The target is a metal-binding protein from Moritella, possibly just one domain of it: MTESIHGREIVALLAAQSQGMKEAELLNLIGKQFPQDLFHTCKIKGMDKAQILANMMTKGRIVEKNSVLVAETSCGCKNK

Our starting nanobody, numbered sequentially like the target, is: QVQLVESGGGLVQAGGSLRLSCAASGIISSIYRMGWYRQAPGKERELVAGIFAFNGGTYYADSVKGRFTISRDNAKNTVYLQMNSLKPEDTAVYYCAARLYNNYESLYWGQGTQVTVSS

Predicted structure:
């Protein structure tokens, strides 16, 4: 069975990087950390790494500042 | 490869509006996201707004939220930036950019279009 990874894990992975990461570097790291390439949120299933990153950026959980992506740590999926 | 052509820049009074267009051509099915960046004299290029191909999701720099709207016309492969309530601080060269699936290392840039907001 392929385990699907919640988007909060992508946010947490980025939050561990004190200076943020360039988009290409983050996508490579996600691919290495979660090789199954299957992600979800509370509302959406079946996303790949590029799609889950797009979802997190659309929601404001990940933002682009100074040419790098950074995590916004104040938001979370309520009642998973 | 992808080519981007901007249009719609110009001179406008503070409080006015402009609409920028970015027409994409080439292998457009590979576009992951498109967006707008701007660069004022003596400053670094900064994000303005973006839109993702897969879900149509949008995102904005804090300085333009509520004033600028990014949208997409898939039939024309064109992305628009509606700029309302313009301020002198919005004066910059505006660049369209695209990032592709399978080549996240490269951004494709348009030529830029000048937007000048006078007080």
């Amino acid at each position: 069975m392929t385990e699907s990874i919640h988007g909060r894990e992508i946010v947490a992975l980025l939050a561990a990087q004190s200076q943020g990461m360039k988009e290409a570097e983050l996508l490579n790291l996600i691919g290495k950390q979660f090789p199954q390439d299957l992600f979800h949120t509370c509302k959406i299933k079946g996303m790949d790494k590029a799609q889950i990153l797009a979802n997190m950026m659309t929601k404001g959980r990940i933002v682009e500042k100074n040419s790098v992506l950074v995590a916004e740590t104040s938001c979370g999926c309520k009642n998973k | 490869q992808v080519q981007l052509v901007e249009s719609g820049g110009g001179l406008v009074q503070a409080g006015g509006s402009l609409r920028l267009s970015c027409a994409a051509s080439g292998i457009i099915s590979s576009i992951y996201r498109m967006g707008w960046y701007r660069q004022a004299p003596g400053k670094e290029r900064e994000l303005v707004a973006g839109i993702f191909a897969f879900n149509g999701g949008t995102y904005y720099a804090d300085s333009v939220k509520g004033r600028f709207t990014i949208s997409r016309d898939n039939a024309k492969n064109t992305v628009y930036l509606q700029m309302n309530s313009l301020k002198p601080e919005d004066t910059a060269v505006y660049y369209c950019a695209a990032r592709l699936y399978n080549n996240y290392e490269s951004l494709y840039w348009g030529q830029g279009t000048q937007v000048t907001v006078s007080s």

Every structure and effect we discuss is a computed prediction, with no experimental confirmation.

## Trial 1: N55Y+Y101A

The binder's N55, in CDR2, grazes the target's N55 and T58, while Y101, in CDR3, rests against target A50. With N55Y+Y101A, predicted engagement fades, so the starting design remains our reference, the best so far. The variant cannot be placed reliably, and either the added bulk or the lost ring could be responsible.

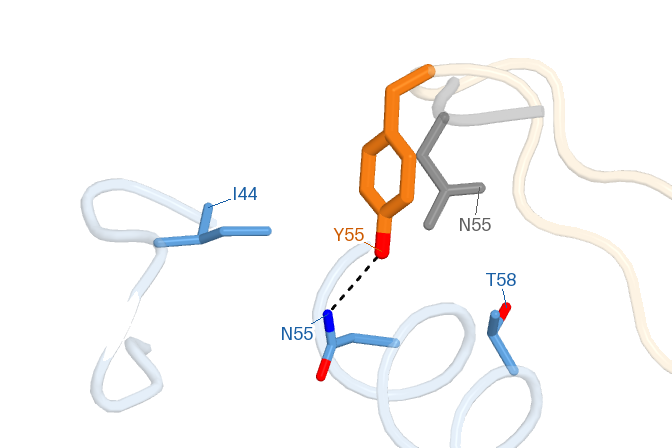
N55Y near target I44, N55 and T58, with the old side chain gray, the new one orange and target residues blue. These views use one predicted model apiece and draw its polar contacts as dashes; some don't hold up in repeat predictions, and the text doesn't count them.

## Trial 2: R33A+F52N

R33, in CDR1, forms a salt bridge with target E23, and F52, in CDR2, covers target A54 and M57. As a result of R33A+F52N, predicted affinity drops sharply. No dependable pose emerges, perhaps because a charge pair and a hydrophobic contact go together.

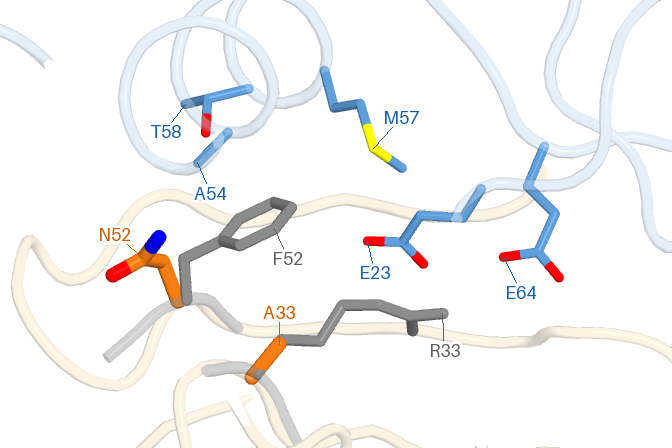
R33A+F52N laid onto the reference pose, near target E23, A54 and M57.

## Trial 3: R33V+F54I+R99Y

R33 and CDR3's R99 both pair with target E23, while F54, in CDR2, lies against target Q51 and A54. Of the two designs, the reference is by far the better predicted binder. The variant's placement is uncertain, and leaving acidic E23 without either positive partner is a plausible cause.

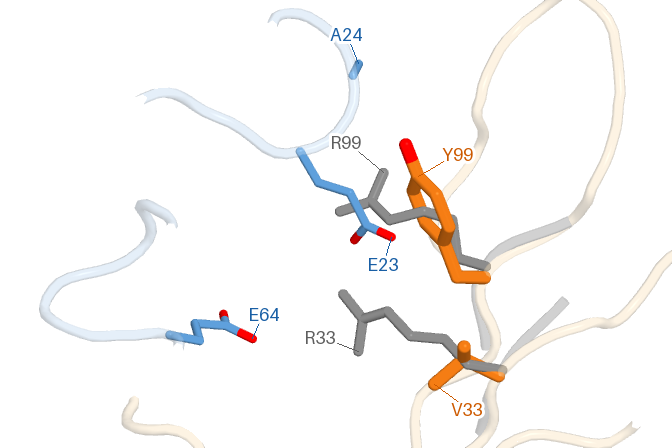
R33V+R99Y laid onto the reference pose, near target E23, A24 and E64.

## Trial 4: Y32L+F52Y+Y101T

Y32, in CDR1, leans on target A50 and hydrogen-bonds to its backbone. Y101 also meets A50, and F52 meets target A54 and M57. This variant is a much weaker predicted hit, with no settled pose. Removing both rings around A50 may leave that small residue poorly covered.

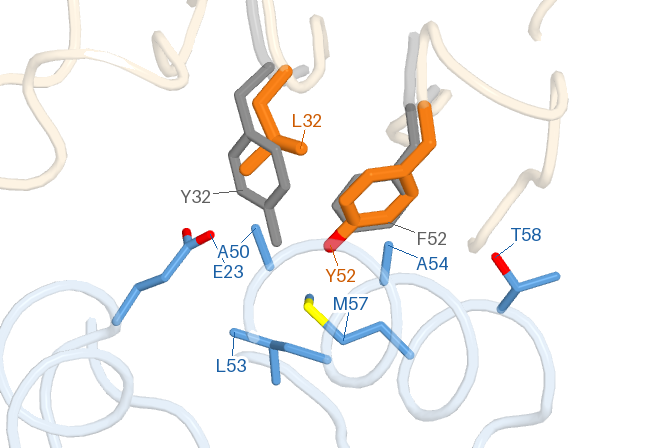
Y32L+F52Y near target A50, A54 and M57.

## Trial 5: F54W+Y59V

Both positions are in CDR2, where F54 touches target Q51 and A54, and Y59 touches target M57. With F54W+Y59V, predicted binding goes up, and we have a new reference. W54 keeps Q51 and trades A54 for the target's I44 and M47, while V59 still meets M57. The larger ring's reach to these hydrophobic loop residues may help, though neither mutation is tested alone.

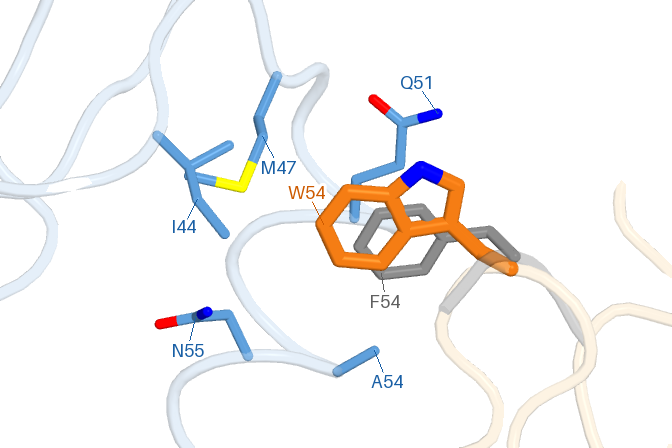
F54W near target I44, M47, Q51 and A54.

## Trial 6: V59Y+R99H+S106D

V59 sits against target M57, R99 pairs with target E23, and CDR3's S106 has no lasting contact. The modelled interaction is greatly weakened, and the pose is unresolved. One possibility is that adding an aspartate while removing an arginine suits the acidic E23 region poorly.

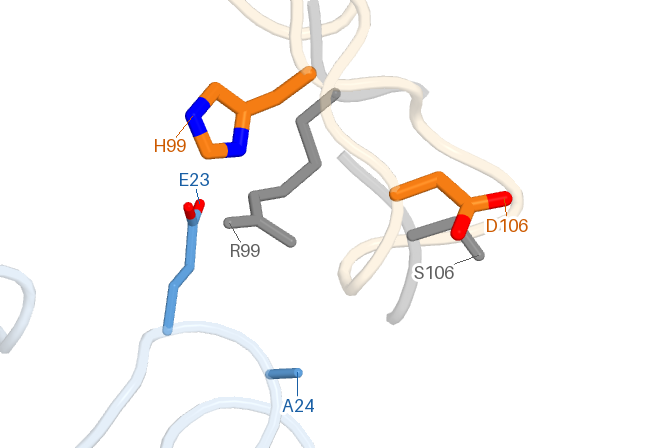
R99H+S106D near target E23 and A24.

## Trial 7: F52T+W54F

F52 covers target A54 and M57, and W54 reaches target I44, M47 and Q51. The variant's engagement likely falls steeply. It finds no reliable pose, so we can only suspect that shrinking both side chains removes too much contact from this version of CDR2.

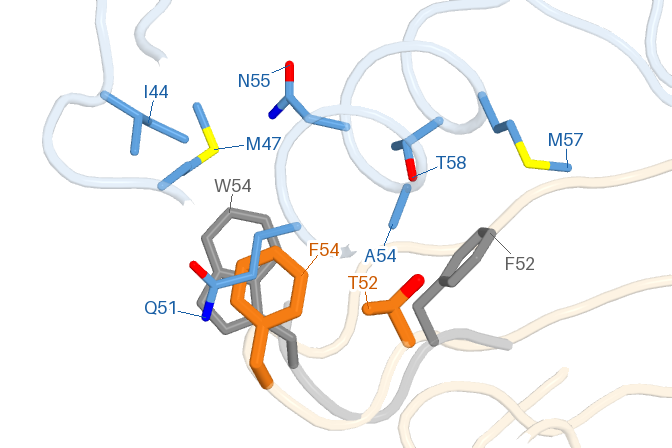
F52T+W54F near target I44, M47, A54 and M57.

## Trial 8: Y32F+F52V+G57P

Y32 hydrogen-bonds to the backbone of target A50, F52 lies on target A54 and M57, and CDR2's G57 brushes target T58. Predicted affinity decreases heavily, and the placement is unclear. Phenylalanine lacks the hydrogen-bonding hydroxyl, valine covers less surface and proline restricts the backbone, so any of them could contribute.

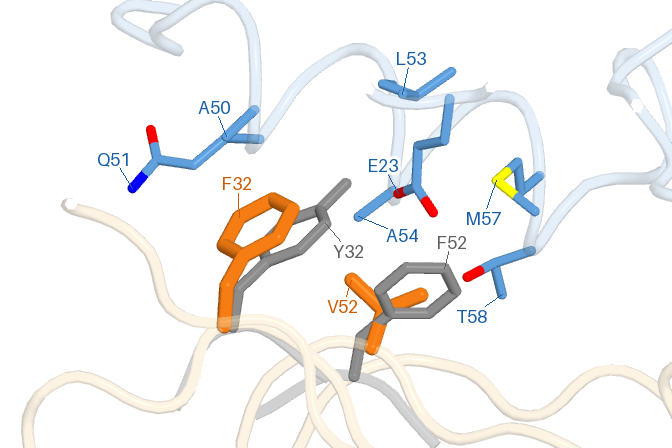
Y32F+F52V laid onto the reference pose, near target A50, A54 and M57.

## Trial 9: W54F+L100I+E105Y

W54 contacts target I44, M47 and Q51. In CDR3, L100 has no steady partner, while E105 touches target A24 and hydrogen-bonds to target N28. Neither design is the clearly better predicted binder, so the reference stays.

F54 keeps M47 and Q51, and I100 remains uninvolved. Y105 settles against the target's A24 and L27, but the binder's Y104 lets go of them. One tyrosine takes over from another, which may explain the even result.

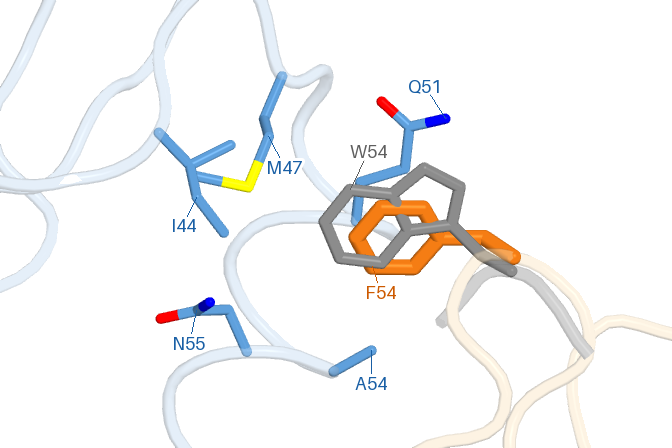
W54F near target I44, M47 and Q51.

## Trial 10: Y32L+W54F+G57S

Y32 holds target A50, W54 spans target I44, M47 and Q51, and G57 skims target T58. The variant is a far weaker predicted hit and has no trustworthy pose. Since W54F was tolerated in trial 9, suspicion falls more on losing the tyrosine or the flexible glycine.

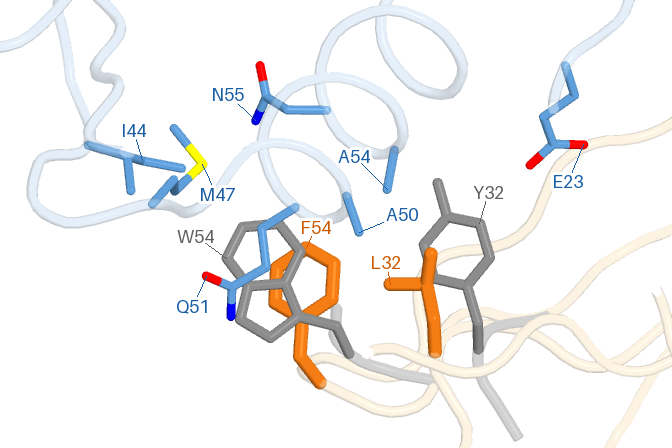
Y32L+W54F near target M47, A50 and Q51.

## Trial 11: Y32V+F52R+G57Y

Again we change Y32 at target A50, F52 at target A54 and M57, and G57 near target T58. Predicted binding is far down, with no clear docking position. Besides losing Y32, the variant brings a charge to a nonpolar patch and bulk to a glycine site, and we cannot separate these effects.

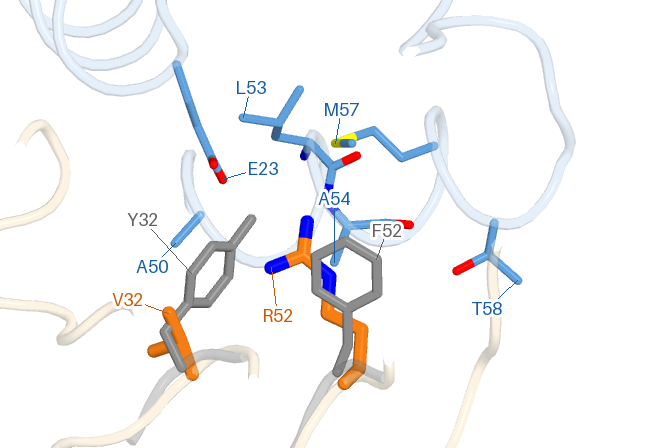
Y32V+F52R laid onto the reference pose, near target A50, A54 and M57.

## Trial 12: R33H+N55S+V59I

In this reference, R33 forms salt bridges with both E23 and E64 of the target. The binder's N55 lightly touches target A54, N55 and T58, and V59 meets target M57. The predicted interaction is severely weakened, leaving the pose uncertain. Histidine, shorter and mostly neutral, probably cannot link the glutamates as arginine does.

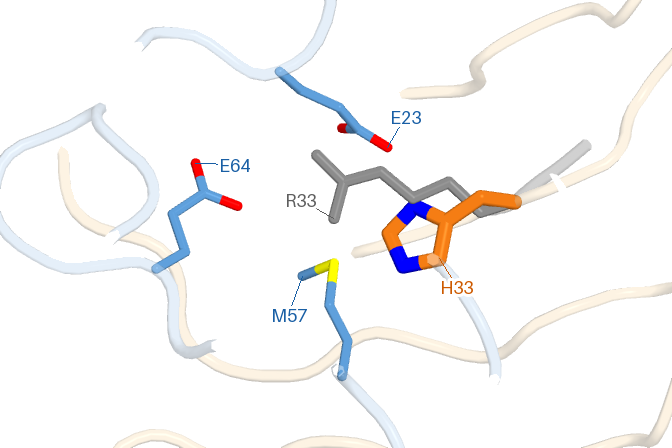
R33H laid onto the reference pose, near target E23, M57 and E64.

## Trial 13: W54F+R99H+E105Y

W54 lies against target I44, M47 and Q51, R99 pairs with target E23, and E105 meets target A24 and N28. Engagement likely intensifies, and this variant becomes the reference.

F54 retains M47 and Q51, H99 only grazes E23, and Y105 again takes A24 and L27 from Y104. The binder's Y101 gains target K49, while Y32 loses its backbone hydrogen bond. Trial 9 differs only at positions 99 and 100, which points toward histidine helping in this setting, although its faint contact does not explain why.

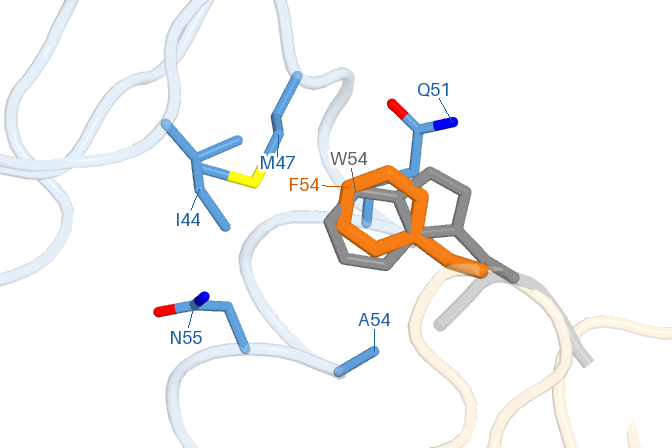
W54F near target M47, Q51 and A54.

## Trial 14: F52T+V59Y+L100I

F52 covers target A54 and M57, V59 touches M57, and L100 has no stable contact. As a result of these mutations, predicted affinity increases, and we carry all three into the reference.

T52 keeps only A54, Y59 spans target M57 and T58, and I100 still has no partner. Meanwhile, R33 gains M57 and F54 gains target I44. The smaller threonine may give its neighbors room, with tyrosine helping to cover M57. F52T and V59Y each appeared in a losing variant earlier, so their value seems to depend on their surroundings.

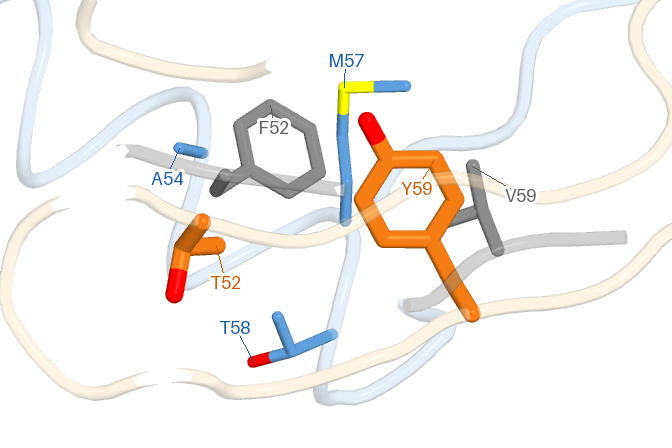
F52T+V59Y near target A54, M57 and T58.

## Trial 15: Y32Q+Y59H

Y32 now hydrogen-bonds to target E23 while resting on A50, and Y59 covers target M57 and T58. Of the two designs, the reference is predicted to bind much better. The variant has no convincing pose. Both replacements can hydrogen-bond, but they probably lack tyrosine's reach and broad packing surface.

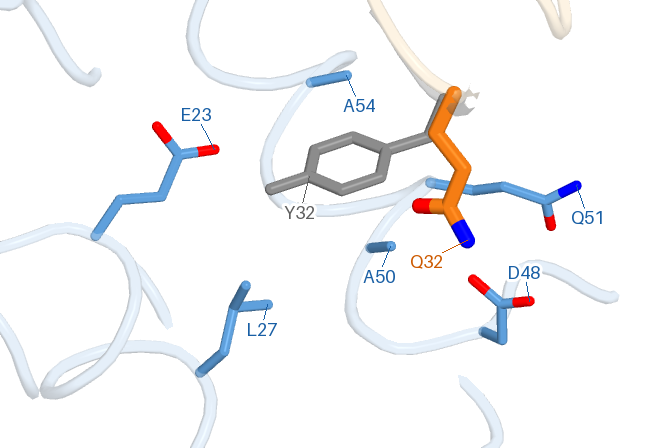
Y32Q laid onto the reference pose, near target E23 and A50.

## Trial 16: Y32R+H99R+Y105E

Y32 and H99 each hydrogen-bond to target E23, Y32 also touches A50, and Y105 lies along target E23, A24 and L27. The variant is a weaker predicted hit than the reference.

Both new arginines form salt bridges with E23, E105 keeps only A24, and the pose shifts. Y104 picks up target A24, L27 and K49, but R33 loses target E64, F54 loses I44 and Y101 loses L27. Concentrating charge on E23 may come at the expense of the wider fit.

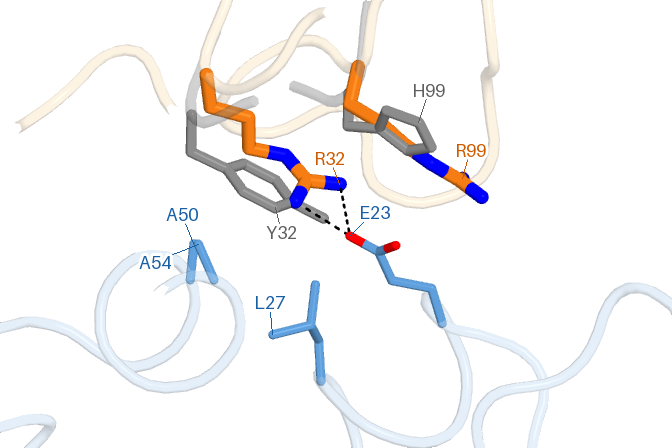
Y32R+H99R near target E23, L27 and A50.

## Trial 17: Y59F+H99Q

Y59 rests on target M57 and T58, and H99 hydrogen-bonds to target E23. With Y59F+H99Q, predicted binding is sharply down, and no firm pose appears. Histidine's geometry or tyrosine's hydroxyl may matter here, but the contacts do not explain so large a loss.

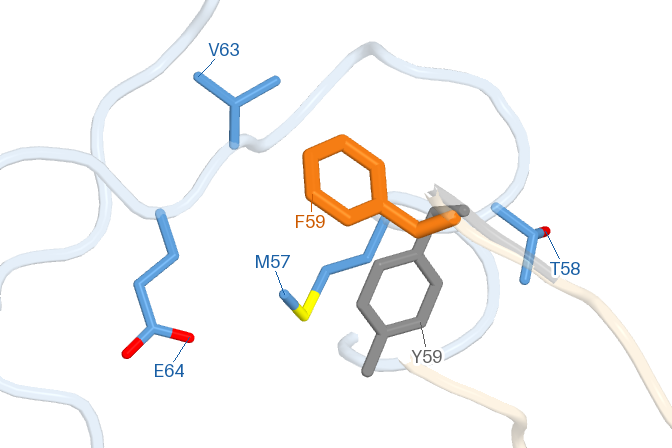
Y59F laid onto the reference pose, near target M57, T58 and E64.

## Trial 18: R33I+Y59M

R33 bridges target E23 and E64 and lies against A54 and M57, while Y59 covers target M57 and T58. The modelled interaction is weakened. M59 preserves both of those contacts, but I33 keeps only A54, so the lost salt bridges are the likelier cause.

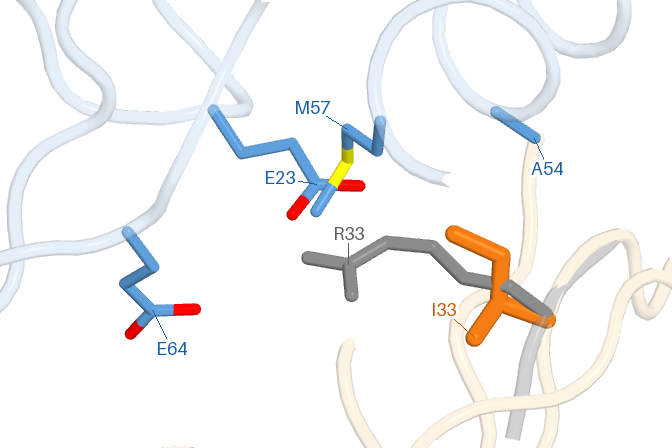
R33I near target E23, A54, M57 and E64.

## What this target wants

The best design comes from trial 14. It carries F52T+R99H+L100I+E105Y relative to the start, has a confidently modelled interface and is predicted to bind far better: QVQLVESGGGLVQAGGSLRLSCAASGIISSIYRMGWYRQAPGKERELVAGITAFNGGTYYADSVKGRFTISRDNAKNTVYLQMNSLKPEDTAVYYCAAHIYNNYYSLYWGQGTQVTVSS

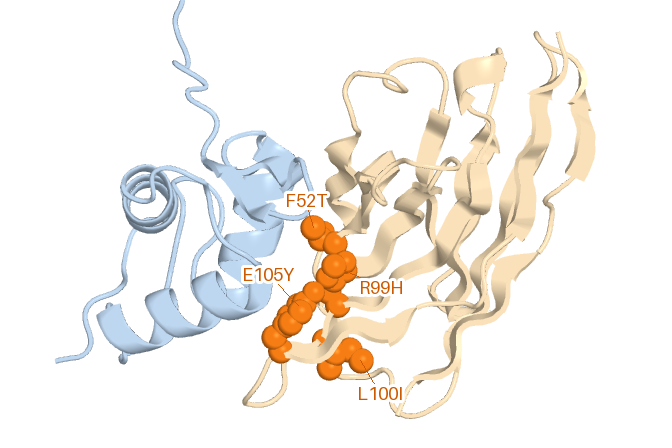
The final complex, with the target pale blue, the binder pale orange and side chains that differ from the start as orange spheres.

The predictions favor arginine at binder position 33, reaching the target's E23 and E64, and tyrosine at 32, combining a hydrogen bond to E23 with packing against A50. Every variant replacing either fares worse, though always alongside other mutations. H99 adds a hydrogen bond to E23, while framework Y37 and L47, never varied, hold target E64.

Elsewhere, the predictions favor aromatic rings on largely nonpolar patches. F54 covers target I44, M47, Q51 and N55, and Y59 covers target M57 and T58. Y101 meets target L27, K49 and A50, and Y105 meets target E23, A24 and L27. A small threonine at 52 suits target A54, but is favored only in the final combination, and I100 has no demonstrated role.

The predictions argue against removing R33's charge, stripping the rings around target A50 or crowding E23 with extra arginines. Above all, they favor judging each mutation together with its neighbors.